# Nanobody mutations against a DUF309 domain-containing protein

Target, a DUF309 domain-containing protein: MIHLINSGYIPSDAKILLQQADQLTVDMDVIVRDMRVSTKYLEFDVSVKKEDLDLVVQKFKSIGSLYDARHLIEEHIEKEKALENAKKYFNDERYWECHEVLESVWKKTHEGEKDLVQGIILVAAALVHYQKYENDICISILNRSMEKFTRASGLYHGIDVDKFRKSVMNMISSKRIELIKI

Starting nanobody (both chains are numbered sequentially): QVQLQESGGGLVQAGGSLRLSCATSTHISALDAIAWFRQAPGKEREFVAVLRLLSGSTDYANSVKNRFTISRDNAKNTVYLQMNSLKPEDTAVYYCAAATNFGDYLRPSDYDNWGQGTQVTVSS

Folding the sequences together gives this model.
Amino acid sequence: MIHLINSGYIPSDAKILLQQADQLTVDMDVIVRDMRVSTKYLEFDVSVKKEDLDLVVQKFKSIGSLYDARHLIEEHIEKEKALENAKKYFNDERYWECHEVLESVWKKTHEGEKDLVQGIILVAAALVHYQKYENDICISILNRSMEKFTRASGLYHGIDVDKFRKSVMNMISSKRIELIKI
Amino acid sequence: QVQLQESGGGLVQAGGSLRLSCATSTHISALDAIAWFRQAPGKEREFVAVLRLLSGSTDYANSVKNRFTISRDNAKNTVYLQMNSLKPEDTAVYYCAAATNFGDYLRPSDYDNWGQGTQVTVSS
């Protein structure tokens, strides 16, 4: 995963930025699987050998300044820590990582909380599509998430569920995606 | 409702290869997972492979691991199953399935949309 500092790109630039990243690495054994645009970062999901990561980072300097580059390693973490990390990722507009950490622990959640966790996962997935300028898919997934919030209320690991549901509902009704904190 | 259509089945000699296709009526990125299952005569449907569409992660049945590869083409709304080193025991009807419900995606009950199937026959 490569994060570049975003100097003014918007989600509608995601397709062009992906094409630029592909072209910059055309002479390498590299696959640029995806890219996502947040207000803070340009996020590139790259398949590359560990020894070649620094060269890819060098080629990407024409797009933006490096924030972070790392190989993703699956961590086996407890549910409480995973939920804490998910909140941090979500609030940092790192929705793909939020999605992955929650999905990795979903099986460990109680039956009574599984729907709520799935609802949060769906919102993160929808916002990933927003970062790729896939707004119709984003709204479709947000609509699916609303079913998951019908039986939950109050605080869930510090997340205000009622406020979160209302924010999602407002995004659906307005068809505008707004940054929210959980 | 998602409509799924499999293609690419047929008759092949043992050791041969086939590529199955699953075309979807909706954008595949809006789905949670797409999988391949297979059913031999007199047997239950068994898991073959799954692609989790947001993460890109995959799982395979032990019997097909390192021989079969699941992949996608978003522009064509299509998921593929590349089948190499085919064996007579791979003979079955192959089904594409799509999930819009959460699960581990390894069981037929995790899937709410199914294709009609394509026959694969591997002769010795």

Every structure and outcome here is computed, and none is measured.

## CDR3 and CDR1 around target Arg144

Design 1 carries T100D+F102V and is, by the model's reckoning, a stronger binder than the starting nanobody. In CDR3, Asp100 keeps threonine's backbone hydrogen bond to target Arg144. Val102 sits against target Trp106, Gln118 and Ile121, as phenylalanine does, and adds a backbone hydrogen bond to Gln118. The smaller side chain may let the loop settle closer, though neither mutation is tested alone. This becomes the template, the best design so far, on which new mutations are made.

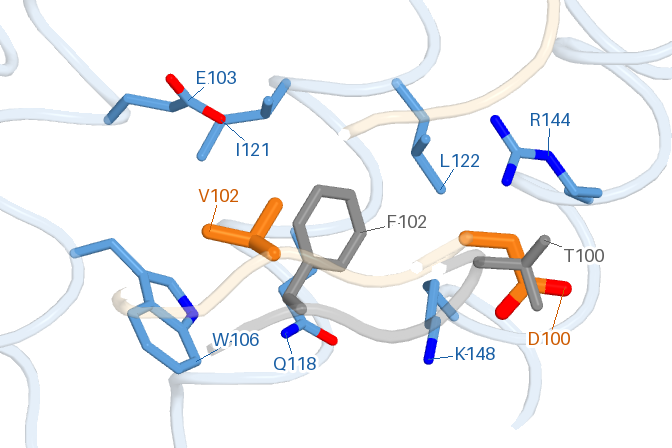
T100D+F102V near target Trp106, Gln118, Ile121 and Arg144, with old side chains gray, new ones orange and target residues blue. These views use one predicted model apiece and draw its polar contacts as dashes; the text counts only contacts that most of the models share.

Design 2, with A30P+D104S, is expected to bind far less avidly than the template. In CDR1, Pro30 keeps the backbone bond to target Arg144 and gains contact with Ile137, but binder Asp32 loses its salt bridge to Arg144. In CDR3, Ser104 gives up aspartate's contact with target Lys107. Removing an acid beside that lysine is a plausible cost.

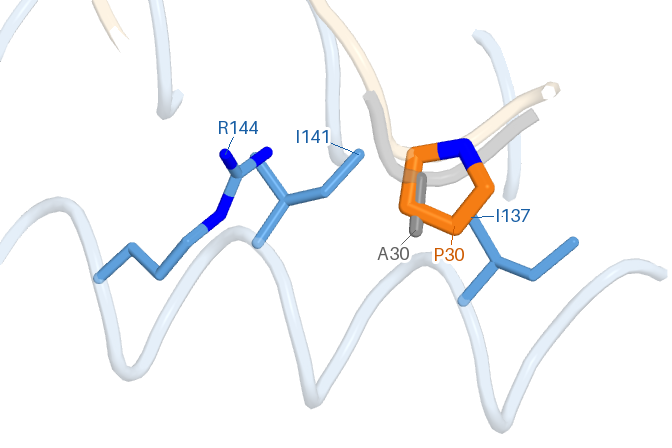
A30P beside target Ile137, Ile141 and Arg144.

Design 3, A30K+Y105H — predicted effect: unfavorable for binding. Binder Lys30 reaches target Ile137 and Ser140, while His105 in CDR3 loses tyrosine's faint contact with target Glu103. Binder Ser29 and Asp32 lose their bonds to target His129 and Arg144, respectively. A long, positive side chain near Arg144 may unsettle CDR1.

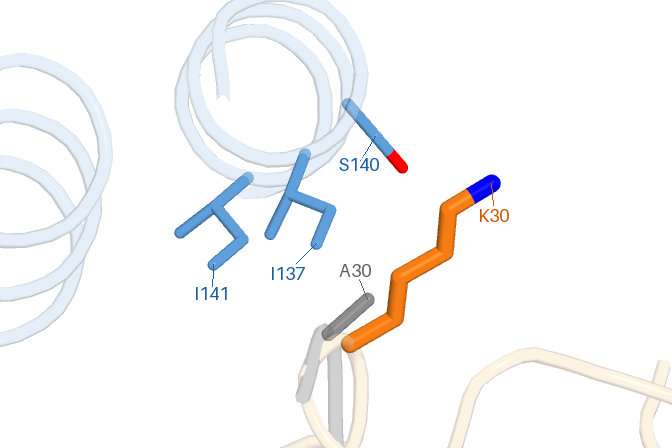
A30K beside target Ile137, Ser140 and Ile141.

Design 4, S29L+A30S+D100T+N101K, is modelled as a weaker binder than the template. Binder positions 29, 30 and 100 keep their backbone bonds, and Leu29 adds contact with target Ile137. Binder Lys101 replaces asparagine's hydrogen bond to target Lys148 with a glancing approach between two positive side chains, which may outweigh the added packing.

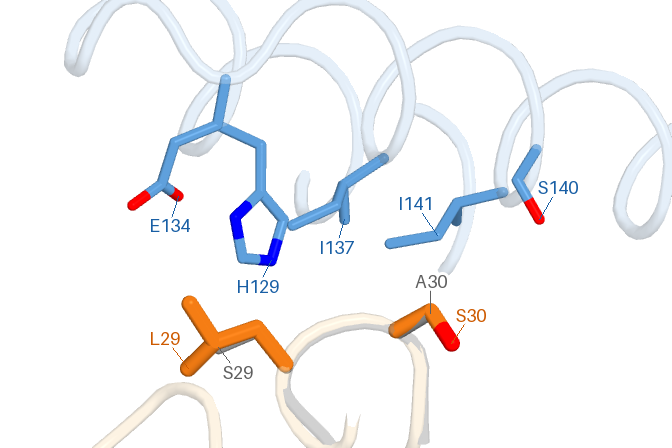
S29L+A30S near target His129, Ile137 and Ser140.

## CDR2 near target Trp96, and its partner loops

Design 5, with S29H+S55H, is predicted to bind much less avidly than the template. The binder's original serines make backbone hydrogen bonds, Ser29 to target His129 and Ser55, in CDR2, to target Arg33. With the bulkier histidines the nanobody cannot be placed reliably, so no new contacts explain the loss.

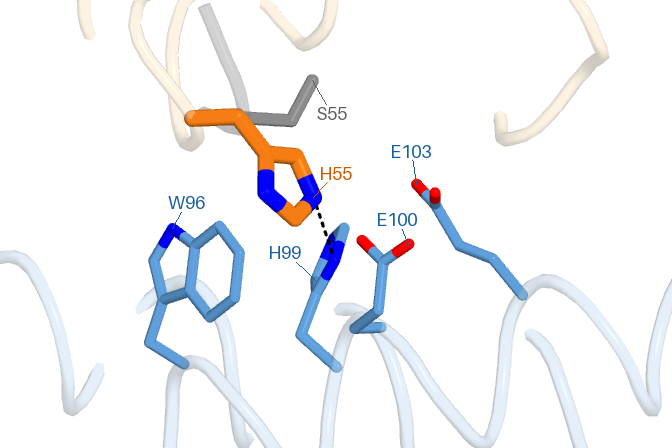
S55H near target Trp96, His99 and Glu100.

Design 6, L54I+V102I — predicted effect: strongly unfavorable. In the template, binder Leu54 lies against target His99, Ala125, Val128 and His129 and makes a backbone bond to Trp96. Isoleucine branches nearer the backbone than leucine and is larger than valine. Either change of shape might spoil a close fit, but the pose is too uncertain to tell.

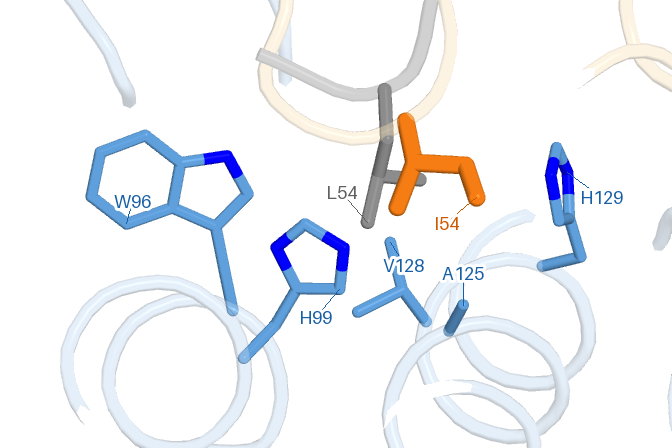
L54I among target Trp96, His99, Ala125, Val128 and His129.

Design 7, L54S+G103V, is by the model's estimate a far weaker binder than the template, and has no dependable pose. Binder Ser54 lacks leucine's hydrophobic bulk, and Val103 restricts the CDR3 backbone where glycine only grazes target Trp106. Either could be responsible.

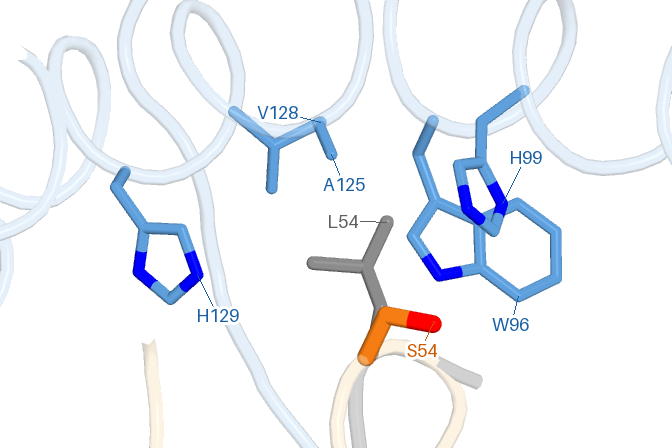
L54S, laid onto the template's pose, among target Trp96, His99, Ala125 and Val128.

Design 8, with S55Y+N101E+V102I+D104Y, is expected to bind far less tightly than the template. The mutations enlarge the binder residues that meet target Arg33, Lys148, Trp106 and Lys107, respectively. Crowding is possible, but no trustworthy complex emerges to show it.

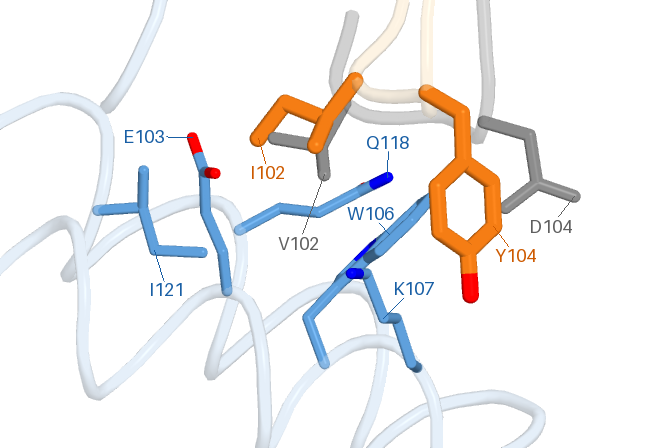
V102I+D104Y near target Trp106, Lys107, Gln118 and Ile121.

Design 9, L54Q+Y105E — predicted effect: unfavorable. Binder Gln54 hydrogen-bonds to target His129 but loses leucine's contact with Val128 and backbone bond to Trp96. Binder Glu105 brings a negative charge close to target Glu103, and bonds to target Arg144 and Lys148 from binder Asp32 and Asn101 disappear. Poorer packing and repulsion may both contribute. Design 1 remains the template.

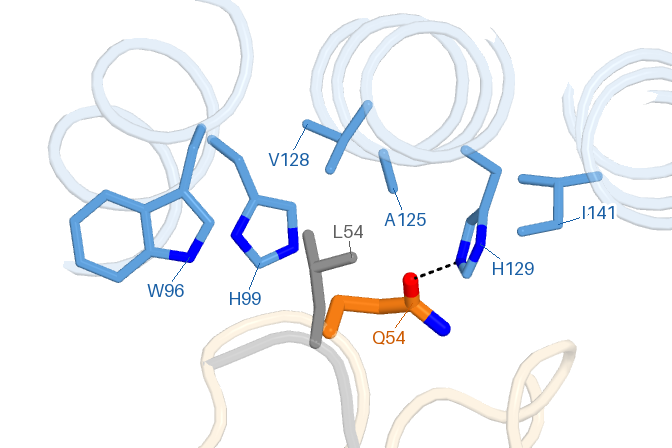
L54Q among target Trp96, His99, Val128 and His129.

Design 10, L54M+S57R, is computed to be a stronger binder than the template. Flexible, hydrophobic Met54 occupies the same target patch as leucine, adding packing against Trp96 and leaving His129. Also in CDR2, Arg57 forms a salt bridge to target Glu74, where serine has no lasting partner. Either may supply the gain, which comes despite the loss of binder Asp32's salt bridge. Both mutations carry forward.

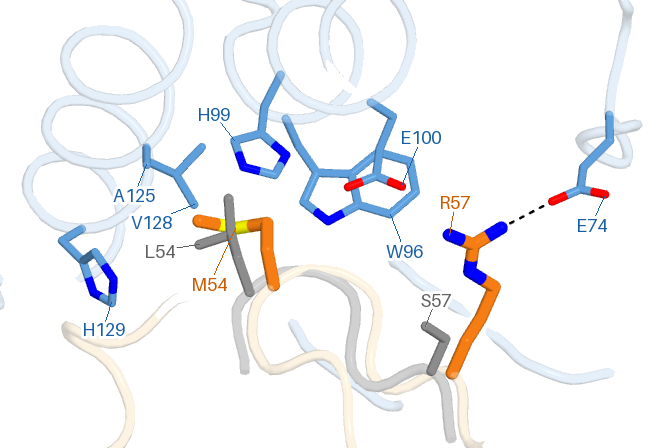
L54M+S57R near target Glu74, Trp96, His99 and Val128.

## The loops facing target Ile137, Lys148 and Trp106

Design 11, with A30I+N101D, is predicted to bind less avidly than the new template. Binder Ile30 adds contact with target Ile137. Binder Asp101 turns a hydrogen bond to target Lys148 into a salt bridge but leaves Gln118, and binder Asp32 comes near the like-charged target Glu103. These mixed changes do not clearly explain the decline.

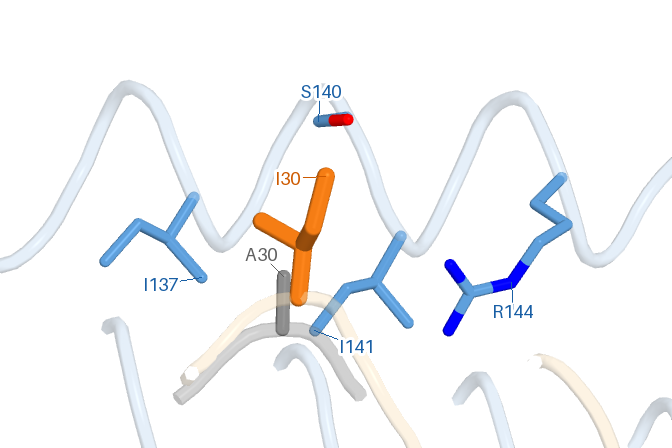
A30I beside target Ile137, Ser140 and Arg144.

Design 12, S55F+V102W — predicted effect: strongly unfavorable. In the template, binder Ser55 skims target Arg33, Trp96 and Glu100, while binder Val102 nestles against target Glu103, Trp106 and Ile121. Large aromatic rings may not fit these sites, although the variant's placement is too doubtful to confirm this.

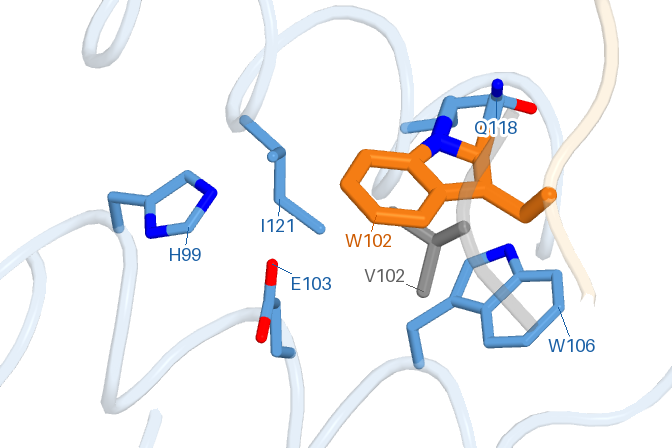
V102W near target Glu103, Trp106 and Ile121.

Design 13, V102L+D104K, is in the model a much weaker binder than the template. Binder Leu102 retains valine's partners and adds target Gln118. Binder Lys104 loses aspartate's packing and salt bridge with target Lys107, and binder Tyr105 loses a hydrogen bond to target Glu103. Charge reversal beside Lys107 seems the likelier cause, consistent with design 2.

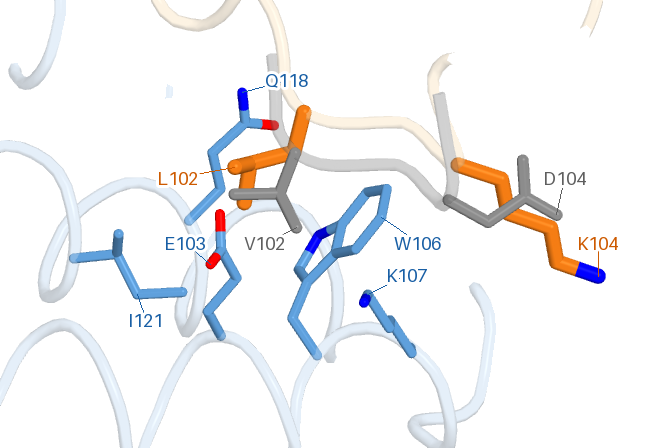
V102L+D104K near target Glu103, Trp106, Lys107 and Gln118.

Design 14, with A30N+S55V, is expected to bind far less avidly than the template. A polar amide replaces binder Ala30, whose backbone bonds to target Arg144, and a branched hydrophobe replaces the lightly engaged Ser55. Without a reliable pose, the cause stays open.

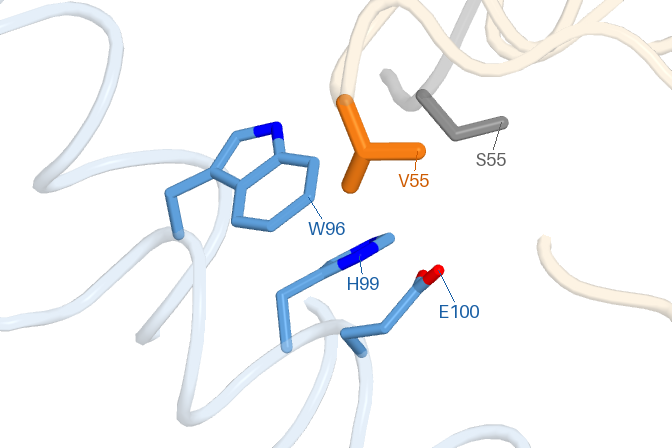
S55V near target Trp96, His99 and Glu100.

## Target Glu103 and the surrounding helices

Design 15, R52K — predicted effect: favorable. In CDR2, Arg52 has no stable target partner, whereas the shorter Lys52 just reaches target Glu103. Lysine may sit better beside this acid, but the contacts explain little: binder Asp32 also approaches Glu103, and binder Asn101 loses its bond to target Lys148. As the only mutation, R52K earns the credit and joins the template.

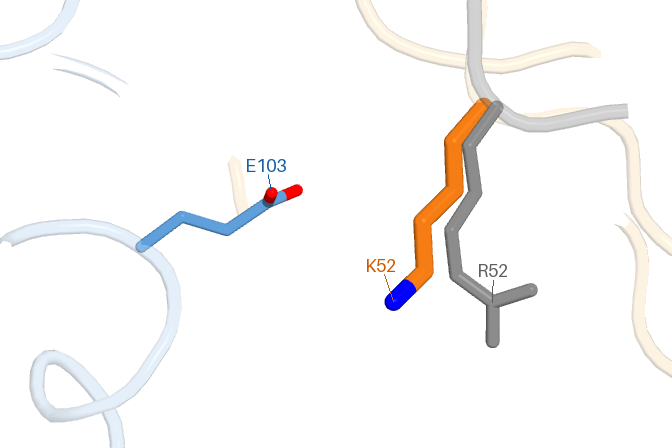
R52K beside target Glu103.

Design 16, A30I+M54L+N101D+S109E, is by the model's reckoning a stronger binder than the template and replaces it. Binder Ile30 gains contact with target Ile137, and binder Leu54 regains target His129 while losing the backbone bond to Trp96. In CDR3, Asp101 trades contact with target Gln118 for salt bridges to Arg144 and Lys148, while binder Glu109, like serine, finds no lasting partner. Binder Lys52 now forms a salt bridge to target Glu103. Since A30I+N101D is unfavorable in design 11, either its value depends on context or the other mutations compensate.

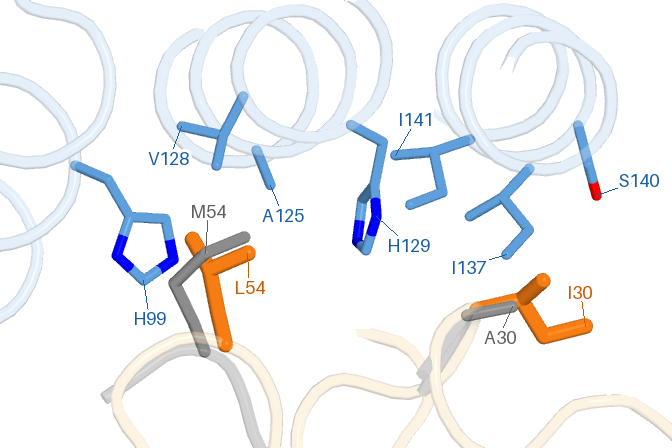
A30I+M54L near target His99, Val128, His129 and Ile137.

## What the target asks of a binder

Design 16 is the best overall, with predicted binding far better than that of the starting nanobody. Its net mutations are A30I+R52K+S57R+T100D+N101D+F102V+S109E.

Final sequence: QVQLQESGGGLVQAGGSLRLSCATSTHISILDAIAWFRQAPGKEREFVAVLKLLSGRTDYANSVKNRFTISRDNAKNTVYLQMNSLKPEDTAVYYCAAADDVGDYLRPEDYDNWGQGTQVTVSS

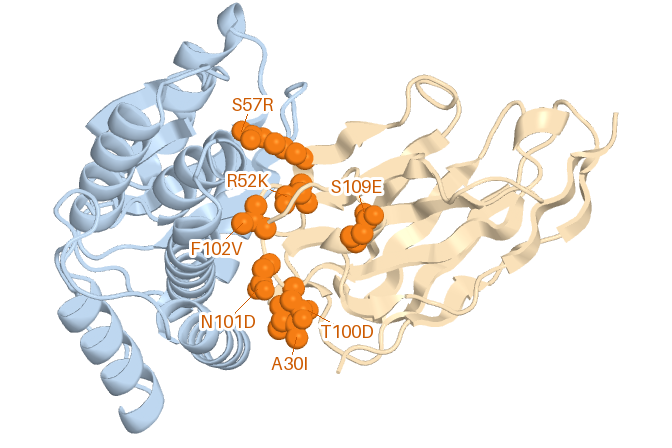
The final complex, with the target pale blue, the binder pale orange and side chains that differ from the start as orange spheres.

The predictions favor two hydrophobic anchors on the binder. One is leucine or methionine at 54, against target Trp96, His99, Ala125 and Val128. The other is a compact valine at 102, against target Trp106, Gln118 and Ile121. Backbone hydrogen bonds support them, from binder position 29 to target His129 and from 30 and 100 to target Arg144.

Around these anchors, the predictions favor complementary charges. Binder Asp101 faces target Arg144 and Lys148, binder Asp104 faces target Lys107, and binder Lys52 faces target Glu103. Binder Arg57 pairs with target Glu100 in the final complex, rather than Glu74. Binder Asp32's original salt bridge appears dispensable.

The predictions argue against enlarging binder Ser55, replacing Asp104, or putting isoleucine or a polar residue at 54. Isoleucine, leucine and tryptophan at 102 also appear only in poorer designs. All of these changes come alongside other mutations, so each warning rests on a recurring pattern rather than an isolated effect.